# Fitting an antibody to a putative ester cyclase

The target is a putative ester cyclase from Hyphomicrobiales, possibly one domain of a larger protein. Its site combines exposed strands with neighbouring loops and a helix edge.

Target sequence: MSLEDIAQRWMQFWQGGSLASFGDLHAPHFIDHSAAGRAADREGLLQGIRDLYAAFPDFHADIDLLAVDVSKGLVTIRWSATGHMHGRFLDAEPTGRLVGFSGIEIIRVREGQVVDRWGEWDEPSIREQIGAAPRA

Starting antibody Fv: VH: QVQLVQSGAEVKKPGSSVKVSCEASGVTFGSAIVSWVRQAPGQGLEWMGGIFPTVERTNYAQKFQGRVTITADGLTSTVYMELSRLRSEDTAVYFCARVRQPTRSTQILNAIWGQGTMVTVSA VL: DIQMTQSPSSLSASVGDRVTITCRASQSVENYLNWYQQKPGKAPSLLIFSANRLRSGVPSRFSGSGSGTDFTLTISSLQPEDFATYYCQQLFMLPWTFGQGTKVEIK

In silico complex, binder last:
Amino acid sequence: MSLEDIAQRWMQFWQGGSLASFGDLHAPHFIDHSAAGRAADREGLLQGIRDLYAAFPDFHADIDLLAVDVSKGLVTIRWSATGHMHGRFLDAEPTGRLVGFSGIEIIRVREGQVVDRWGEWDEPSIREQIGAAPRA
Amino acid sequence: QVQLVQSGAEVKKPGSSVKVSCEASGVTFGSAIVSWVRQAPGQGLEWMGGIFPTVERTNYAQKFQGRVTITADGLTSTVYMELSRLRSEDTAVYFCARVRQPTRSTQILNAIWGQGTMVTVSA
Amino acid sequence: DIQMTQSPSSLSASVGDRVTITCRASQSVENYLNWYQQKPGKAPSLLIFSANRLRSGVPSRFSGSGSGTDFTLTISSLQPEDFATYYCQQLFMLPWTFGQGTKVEIK
């Protein structure tokens, strides 16, 4: 399975797909380097996914660009997403509006499994859209 | 082939309830919103409410709040709309629609409508 | 709730005419606006999403423009199959309200 195929399957968790294969796709020693206060393991990432869908039940990300480094086992994913705010997020009450998201994910793959994640998104834009206070 | 298939036409008496089903074929509902939209004879489209099937949360238009109930069954990929205390004014075609919003950087929209269900309310 | 007002409510046109239908939102919906075509006895059919993006398979004579509160659907050269009712719908905020519709009739 190519690195691109693994990245496509990984992104399905952010496209409303089943979470049933989450454990199989992530190595036991997976590290989330962008855990943002969650546990930095597989369970922490899974909880982050659940929390996102609780706030934006129709969240759906599309892949805008993939960049692959086969020798390092790295995939960079430039993505964009939308979802309607139907739950609390970033200490803001749900507004019912559509929210736009964009960001970058980097995953490292070893032996067909994801072993590392780095993720960043445009949080100032999200806060502005939902009426949340700027980060201090 | 991806489609939404609705239950058949119904004739109901005033004061009763109707429950219309909407089954996804060839696709799951996923993270999309499933809406119910009605159209009385000769009238425009009217959004009644919607459900987020993955979390079974609903949003209802004010006009229908208290009379409409939308539910989902993930095992059968089916959404239901129940309208209670029917009146002759509720005579309409009822549509379900699954809509997933495009992202800012993509142009893919997945909007699928059911065929419609005629509900006639008469004495 | 965001109100959507279409104009005109109806129009008469001949094959080959340029037809313009407008839709105004009571507050900004950014670009989250769909246009639908509906023929009698049928479900609505999506023409345009995100204000200006044609659904795959929709003829290029259809175009959409606008953002924020003011939107336009244009049919550059009306064809016999285009006689129908057209609706806008905002999908920015629940409830997802429709315009009242515009019926395009043969002159």

Structures and effects on binding are all computed, not measured by experiment. Numbering runs sequentially along each chain, and antibody residues are marked heavy-chain or light-chain. Each design modifies the incumbent, the best design so far.

## The heavy-chain loops and their light-chain neighbours

The first design is heavy-chain I33F + F52T. Both original residues pack against target D58 and H84, and the phenylalanine also reaches P57 and H86. Here, predicted binding gets worse. The replacements keep touching D58 but let go of the histidines, suggesting that this patch needs well-placed hydrophobic bulk.

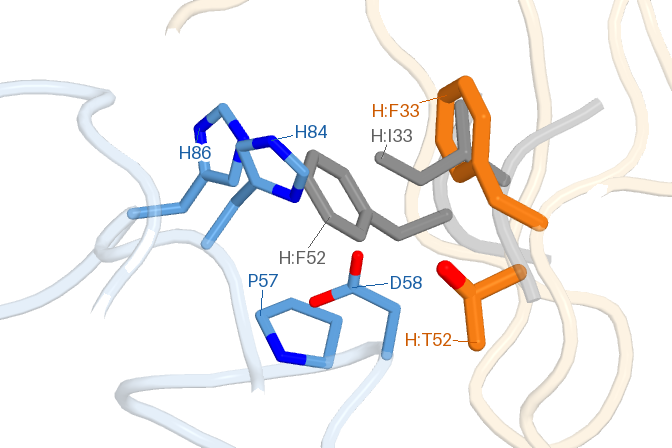
Heavy-chain I33F + F52T beside target P57, D58, H84 and H86, with old side chains gray, new ones orange and target residues blue. The close-ups each come from a single predicted structure, whose polar contacts are dashed; a bond that most other predictions lack is treated as absent in the text.

Next comes heavy-chain S31D + T103G with light-chain L91I. The serine touches target D58 and the F59 backbone, the threonine packs on D62, S80 and A81, and the leucine's backbone hydrogen-bonds to H84. I'd call this a predicted winner, and it becomes the incumbent. The aspartate hydrogen-bonds to target H60, the glycine's backbone bonds to D62, and the isoleucine keeps the H84 bond. Either new bond may help, but neither is tested alone.

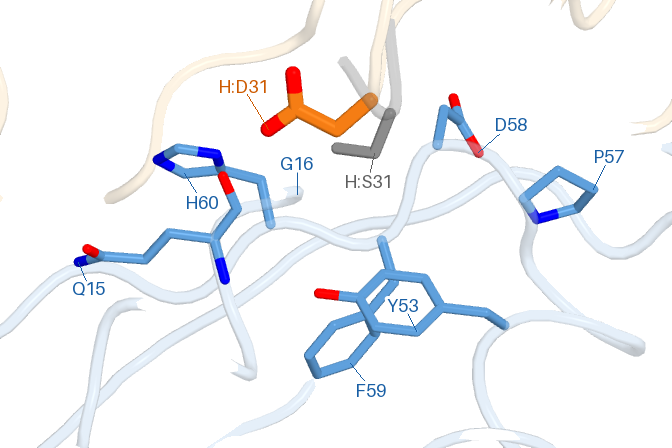
Heavy-chain S31D near target G16, D58, F59 and H60.

Heavy-chain I33N + T58R + G103S + R104P replaces, respectively, packing on target D58 and H84, a glancing contact with H86, the D62 bond, and a positive charge near R78. On evaluation, this antibody is predicted to bind far more weakly than the incumbent. No reliable pose emerges. Lost packing or a proline-stiffened loop could outweigh any relief of charge repulsion.

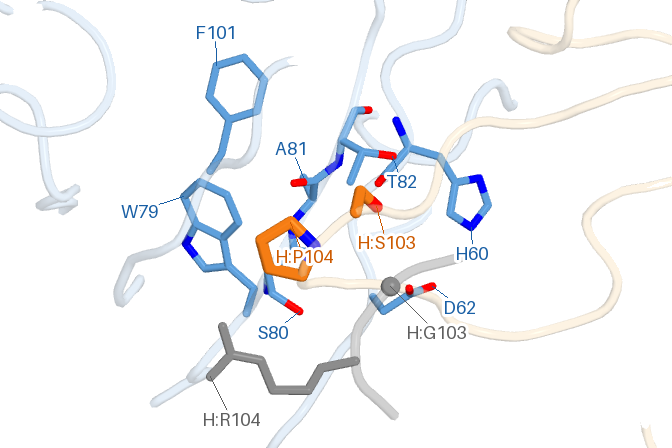
Heavy-chain G103S + R104P laid onto the earlier pose, near target D62, S80, A81 and T82.

Heavy-chain I33T + T58N + G103N revisits three of those positions, joined by light-chain L94F, whose leucine packs on target H84 and pairs backbones with G96. This variant is expected to lose affinity. Heavy-chain N103 bonds to target D62, but heavy-chain T33 only grazes D58 and light-chain F94 loses the G96 bond. Loosening around target H84 and G96 may be the cost.

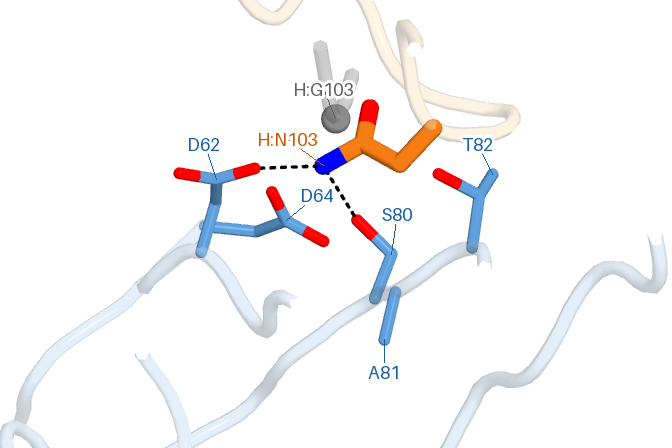
Heavy-chain G103N beside target D62, S80 and A81.

Heavy-chain G103L with light-chain Y32E + L94F alters the D62 and G96 partners again, plus a tyrosine resting on target L98. Computationally, it binds far less favorably than the incumbent. Without a dependable pose the cause is uncertain, though glutamate is a poor chemical match for leucine.

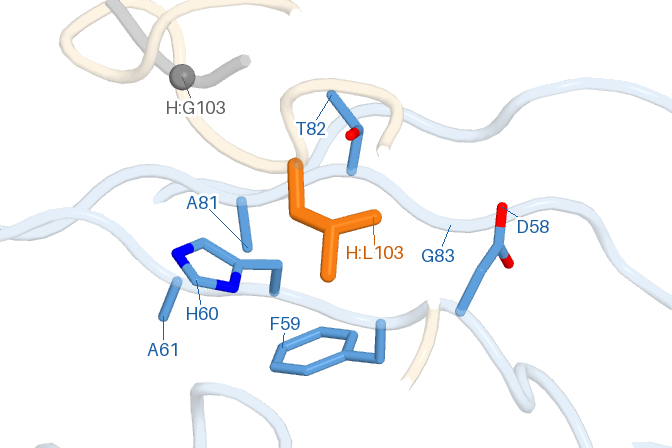
Heavy-chain G103L laid onto the earlier pose, near target H60, A81 and T82.

## The light-chain edge and CDR-H3

Light-chain M93E changes a methionine lying against target G96 and R97. Carrying it, the antibody is predicted to bind better, and the substitution is kept. The glutamate packs on R97 and forms a salt bridge with it, displacing the one from light-chain E30. The arginine apparently prefers its counter-charge at this position.

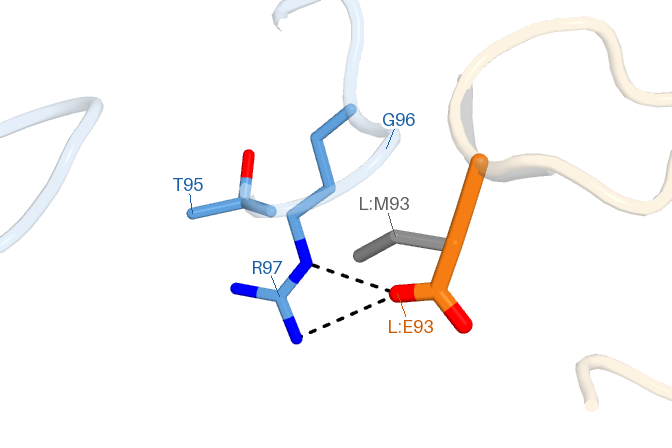
Light-chain M93E beside target T95, G96 and R97.

Heavy-chain F52Y + N59Y + G103W with light-chain E93Y changes the ring on the target's P57 patch, an asparagine skimming H86, the D62-bonding glycine and the R97 salt bridge. With these, modelled binding gets much worse. The tryptophan spreads over target S80, A81, T82 and L98 but loses the D62 bond. Heavy-chain Y52 misses H84, and R97 returns to light-chain E30. Extra bulk seemingly cannot replace specific pairings.

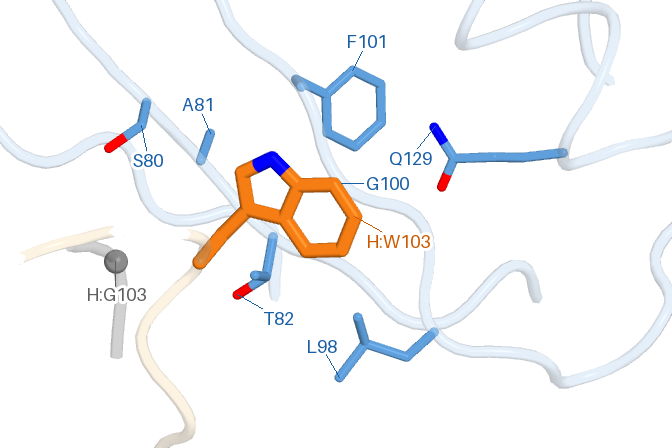
Heavy-chain G103W among target S80, A81, T82 and L98.

Light-chain Y32F removes the hydroxyl from the ring on target L98. I'd call it a loser for predicted binding. The phenylalanine still packs on L98, so the contacts do not explain the decline.

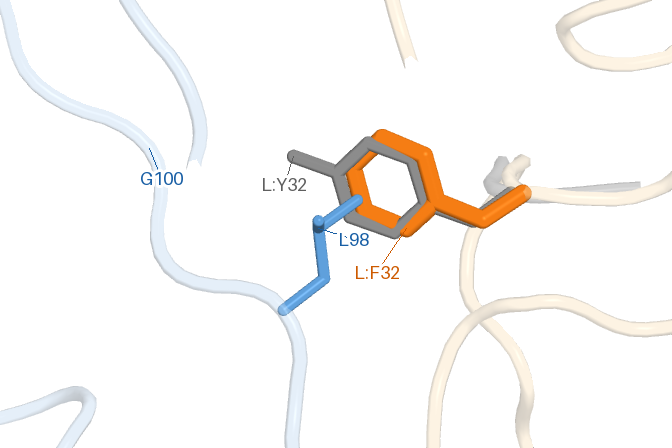
Light-chain Y32F beside target L98 and G100.

Now consider heavy-chain D31S + Q101M + G103T + S105A. The aspartate bonds to target H60, the glutamine touches T82 and L98, the glycine bonds to D62, and the serine barely reaches D62. This antibody is computed to bind more strongly and takes over as incumbent.

The restored serine bonds to the backbones of target Q15 and F59, while the restored threonine both bonds to and packs on D62. Methionine covers H84 and L98, and alanine sits against D62 and D64, its backbone bonding to S80. Heavy-chain T54, V55 and P102 also gain contacts. A better-seated CDR-H3 is plausible, but the credit belongs to the set.

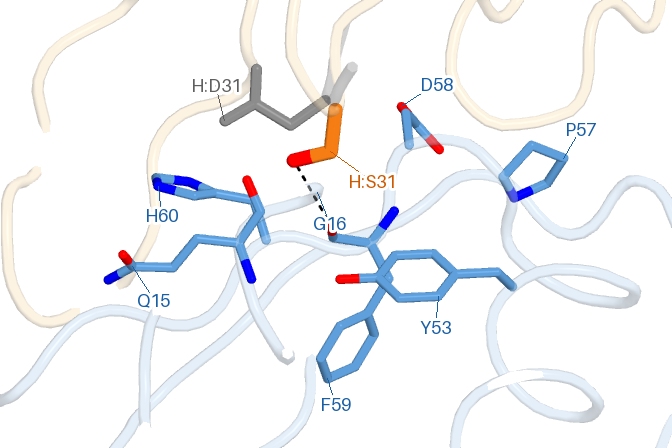
Heavy-chain D31S near target Q15, D58, F59 and H60.

Heavy-chain N59H + P102K with light-chain F92M replaces a hydrogen-bond partner of target H86, a proline whose backbone bonds to T82, and a ring on R97 and L98. The variant is expected to lose affinity. Lysine gains a salt bridge with target D62, but the H86 and T82 bonds disappear and the methionine no longer packs on L98. The new charge pair probably cannot repay those losses.

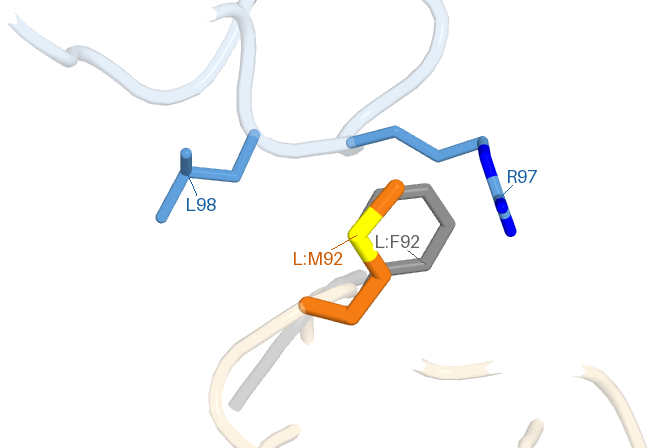
Light-chain F92M beside target R97 and L98.

Heavy-chain P102V changes that T82-bonding proline alone. Computationally, it binds far less favorably than the incumbent. Valine makes no lasting contact, and heavy-chain T54, V55 and R100 lose contacts too. As with lysine, the T82 bond goes, suggesting that proline's rigidity positions the loop.

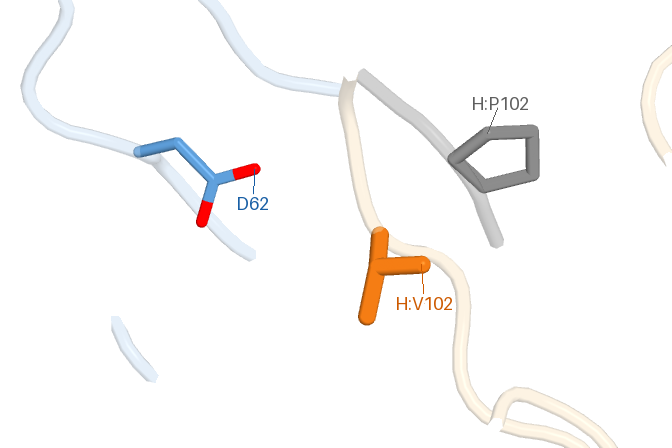
Heavy-chain P102V near target D62.

## The surface around the target's histidines

Heavy-chain F52I with light-chain Y32K + F92W + L94M changes the ring on target P57, D58 and H86, together with residues gripping H84, G96, R97 and L98. Carrying these, the antibody is predicted to bind much worse. No convincing pose is found, perhaps because both flanks of the interface are disturbed at once.

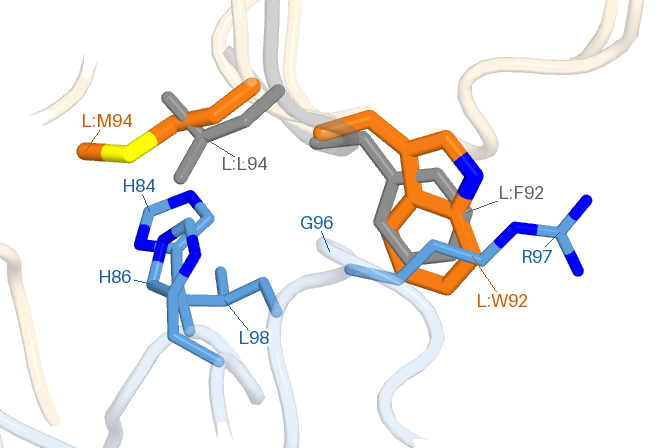
Light-chain F92W + L94M near target H84, G96, R97 and L98.

In heavy-chain T54S + R57K with light-chain L94K, the outgoing residues all bond to target backbone: threonine at P57, arginine at A54 and H86, and leucine at G96. Here, predicted binding gets far worse. The pose is too uncertain to interpret, although lysine lacks arginine's broad hydrogen-bonding group and brings a charge where leucine packed on H84.

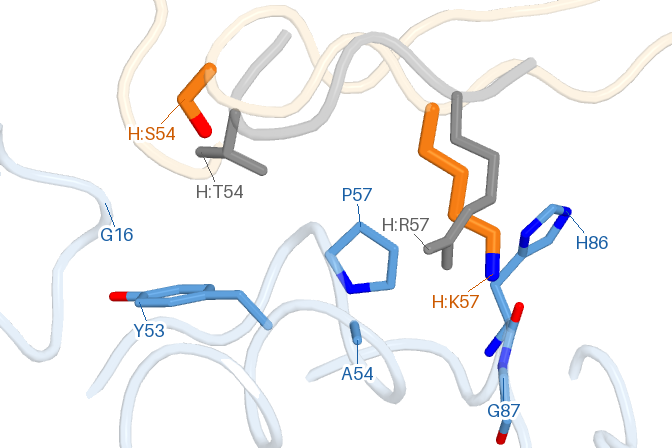
Heavy-chain T54S + R57K laid onto the earlier pose, near target A54, P57 and H86.

Heavy-chain R100H with light-chain Y32F alters residues resting on target H60 and L98. I'd call the pair a predicted loser. Both contacts persist, leaving no clear explanation. Since light-chain Y32F is unfavorable alone, the histidine's own effect is unknown.

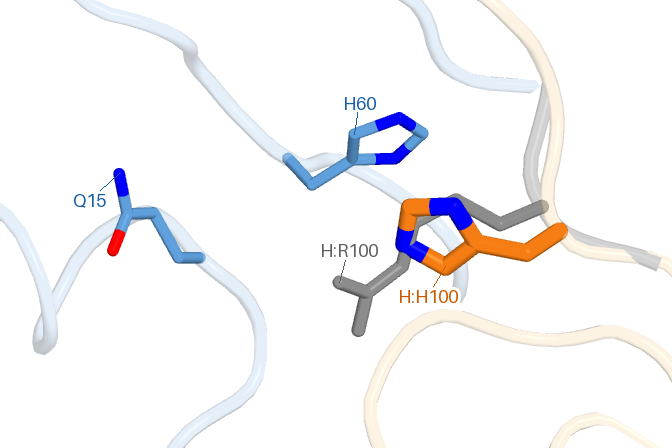
Heavy-chain R100H near target Q15 and H60.

Heavy-chain T58A with light-chain I91L changes a threonine brushing target H86 and an isoleucine whose backbone bonds to H84. This antibody is computed to bind more strongly and becomes the incumbent. Both contacts remain, while heavy-chain R57 adds a hydrogen bond to H86. The benefit may be indirect, through better placement of that arginine.

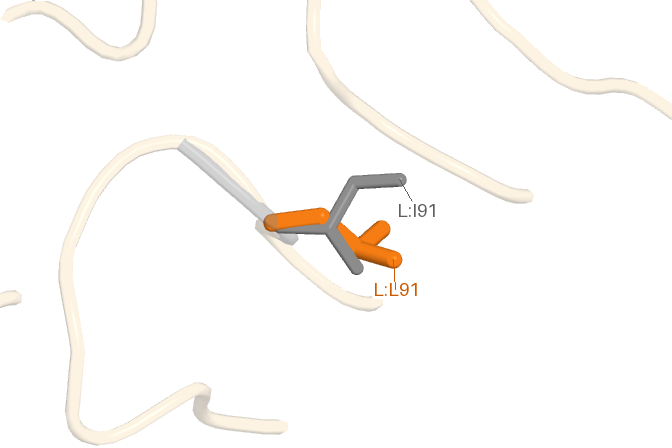
Light-chain I91L, with no target residue close enough to draw.

Heavy-chain R57K + R104K with light-chain E93L replaces the arginine bonding to target A54 and H86, another grazing S80, and the glutamate paired with R97. This variant is expected to lose affinity. Heavy-chain K104 gains a backbone bond to S80, but heavy-chain K57 merely packs on H86, and R97 again falls back on light-chain E30. The lost polar pairings are the likely cause.

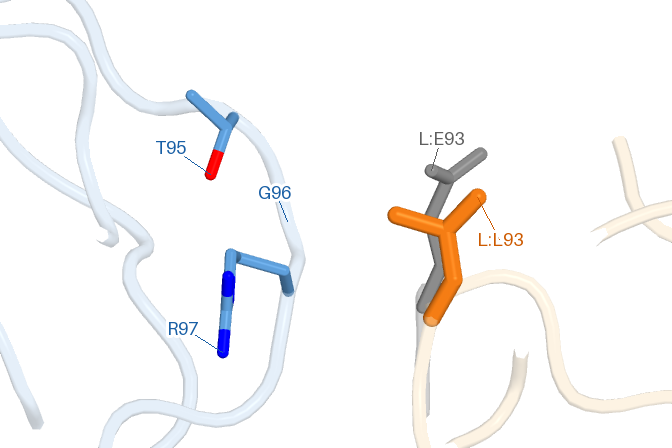
Light-chain E93L beside target T95, G96 and R97.

## What the target wants

The best design carries heavy-chain T58A + Q101M + S105A and light-chain M93E, the other retained substitutions having been reversed. It has a confidently modelled interface and is predicted to bind far better than the starting antibody.

Final sequence: VH: QVQLVQSGAEVKKPGSSVKVSCEASGVTFGSAIVSWVRQAPGQGLEWMGGIFPTVERANYAQKFQGRVTITADGLTSTVYMELSRLRSEDTAVYFCARVRMPTRATQILNAIWGQGTMVTVSA VL: DIQMTQSPSSLSASVGDRVTITCRASQSVENYLNWYQQKPGKAPSLLIFSANRLRSGVPSRFSGSGSGTDFTLTISSLQPEDFATYYCQQLFELPWTFGQGTKVEIK

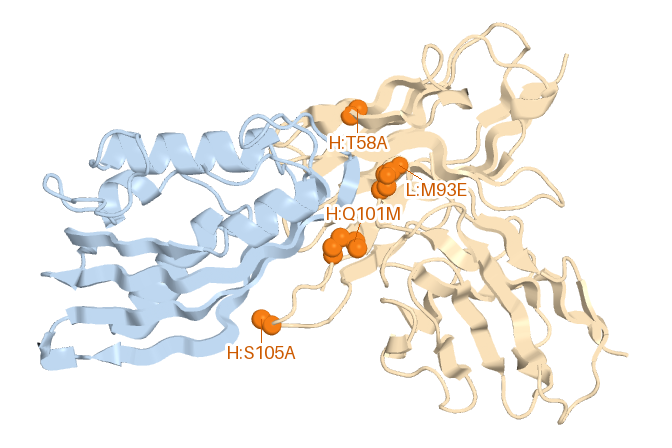
The final complex, with the target pale blue, the antibody pale orange and side chains differing from the start as orange spheres.

Around target P57, D58, H84 and H86, the predictions favor hydrophobic packing from heavy-chain I33 and F52, with hydrogen bonds from heavy-chain T54, R57 and N59. Along the strands, they favor heavy-chain methionine at 101, rigid proline at 102, and compact residues at 103 and 105, with threonine bonding to target D62. Around target G96, R97 and L98, they favor light-chain tyrosine at 32, phenylalanine at 92, glutamate at 93 and leucine at 94.

The clearest things to avoid, each tested alone, are replacing heavy-chain P102 with valine and removing the light-chain Y32 hydroxyl. Bulky residues at heavy-chain 103, lysine at heavy-chain 57 and replacements for light-chain L94 also accompany weaker predicted binding, though only in combination with other substitutions.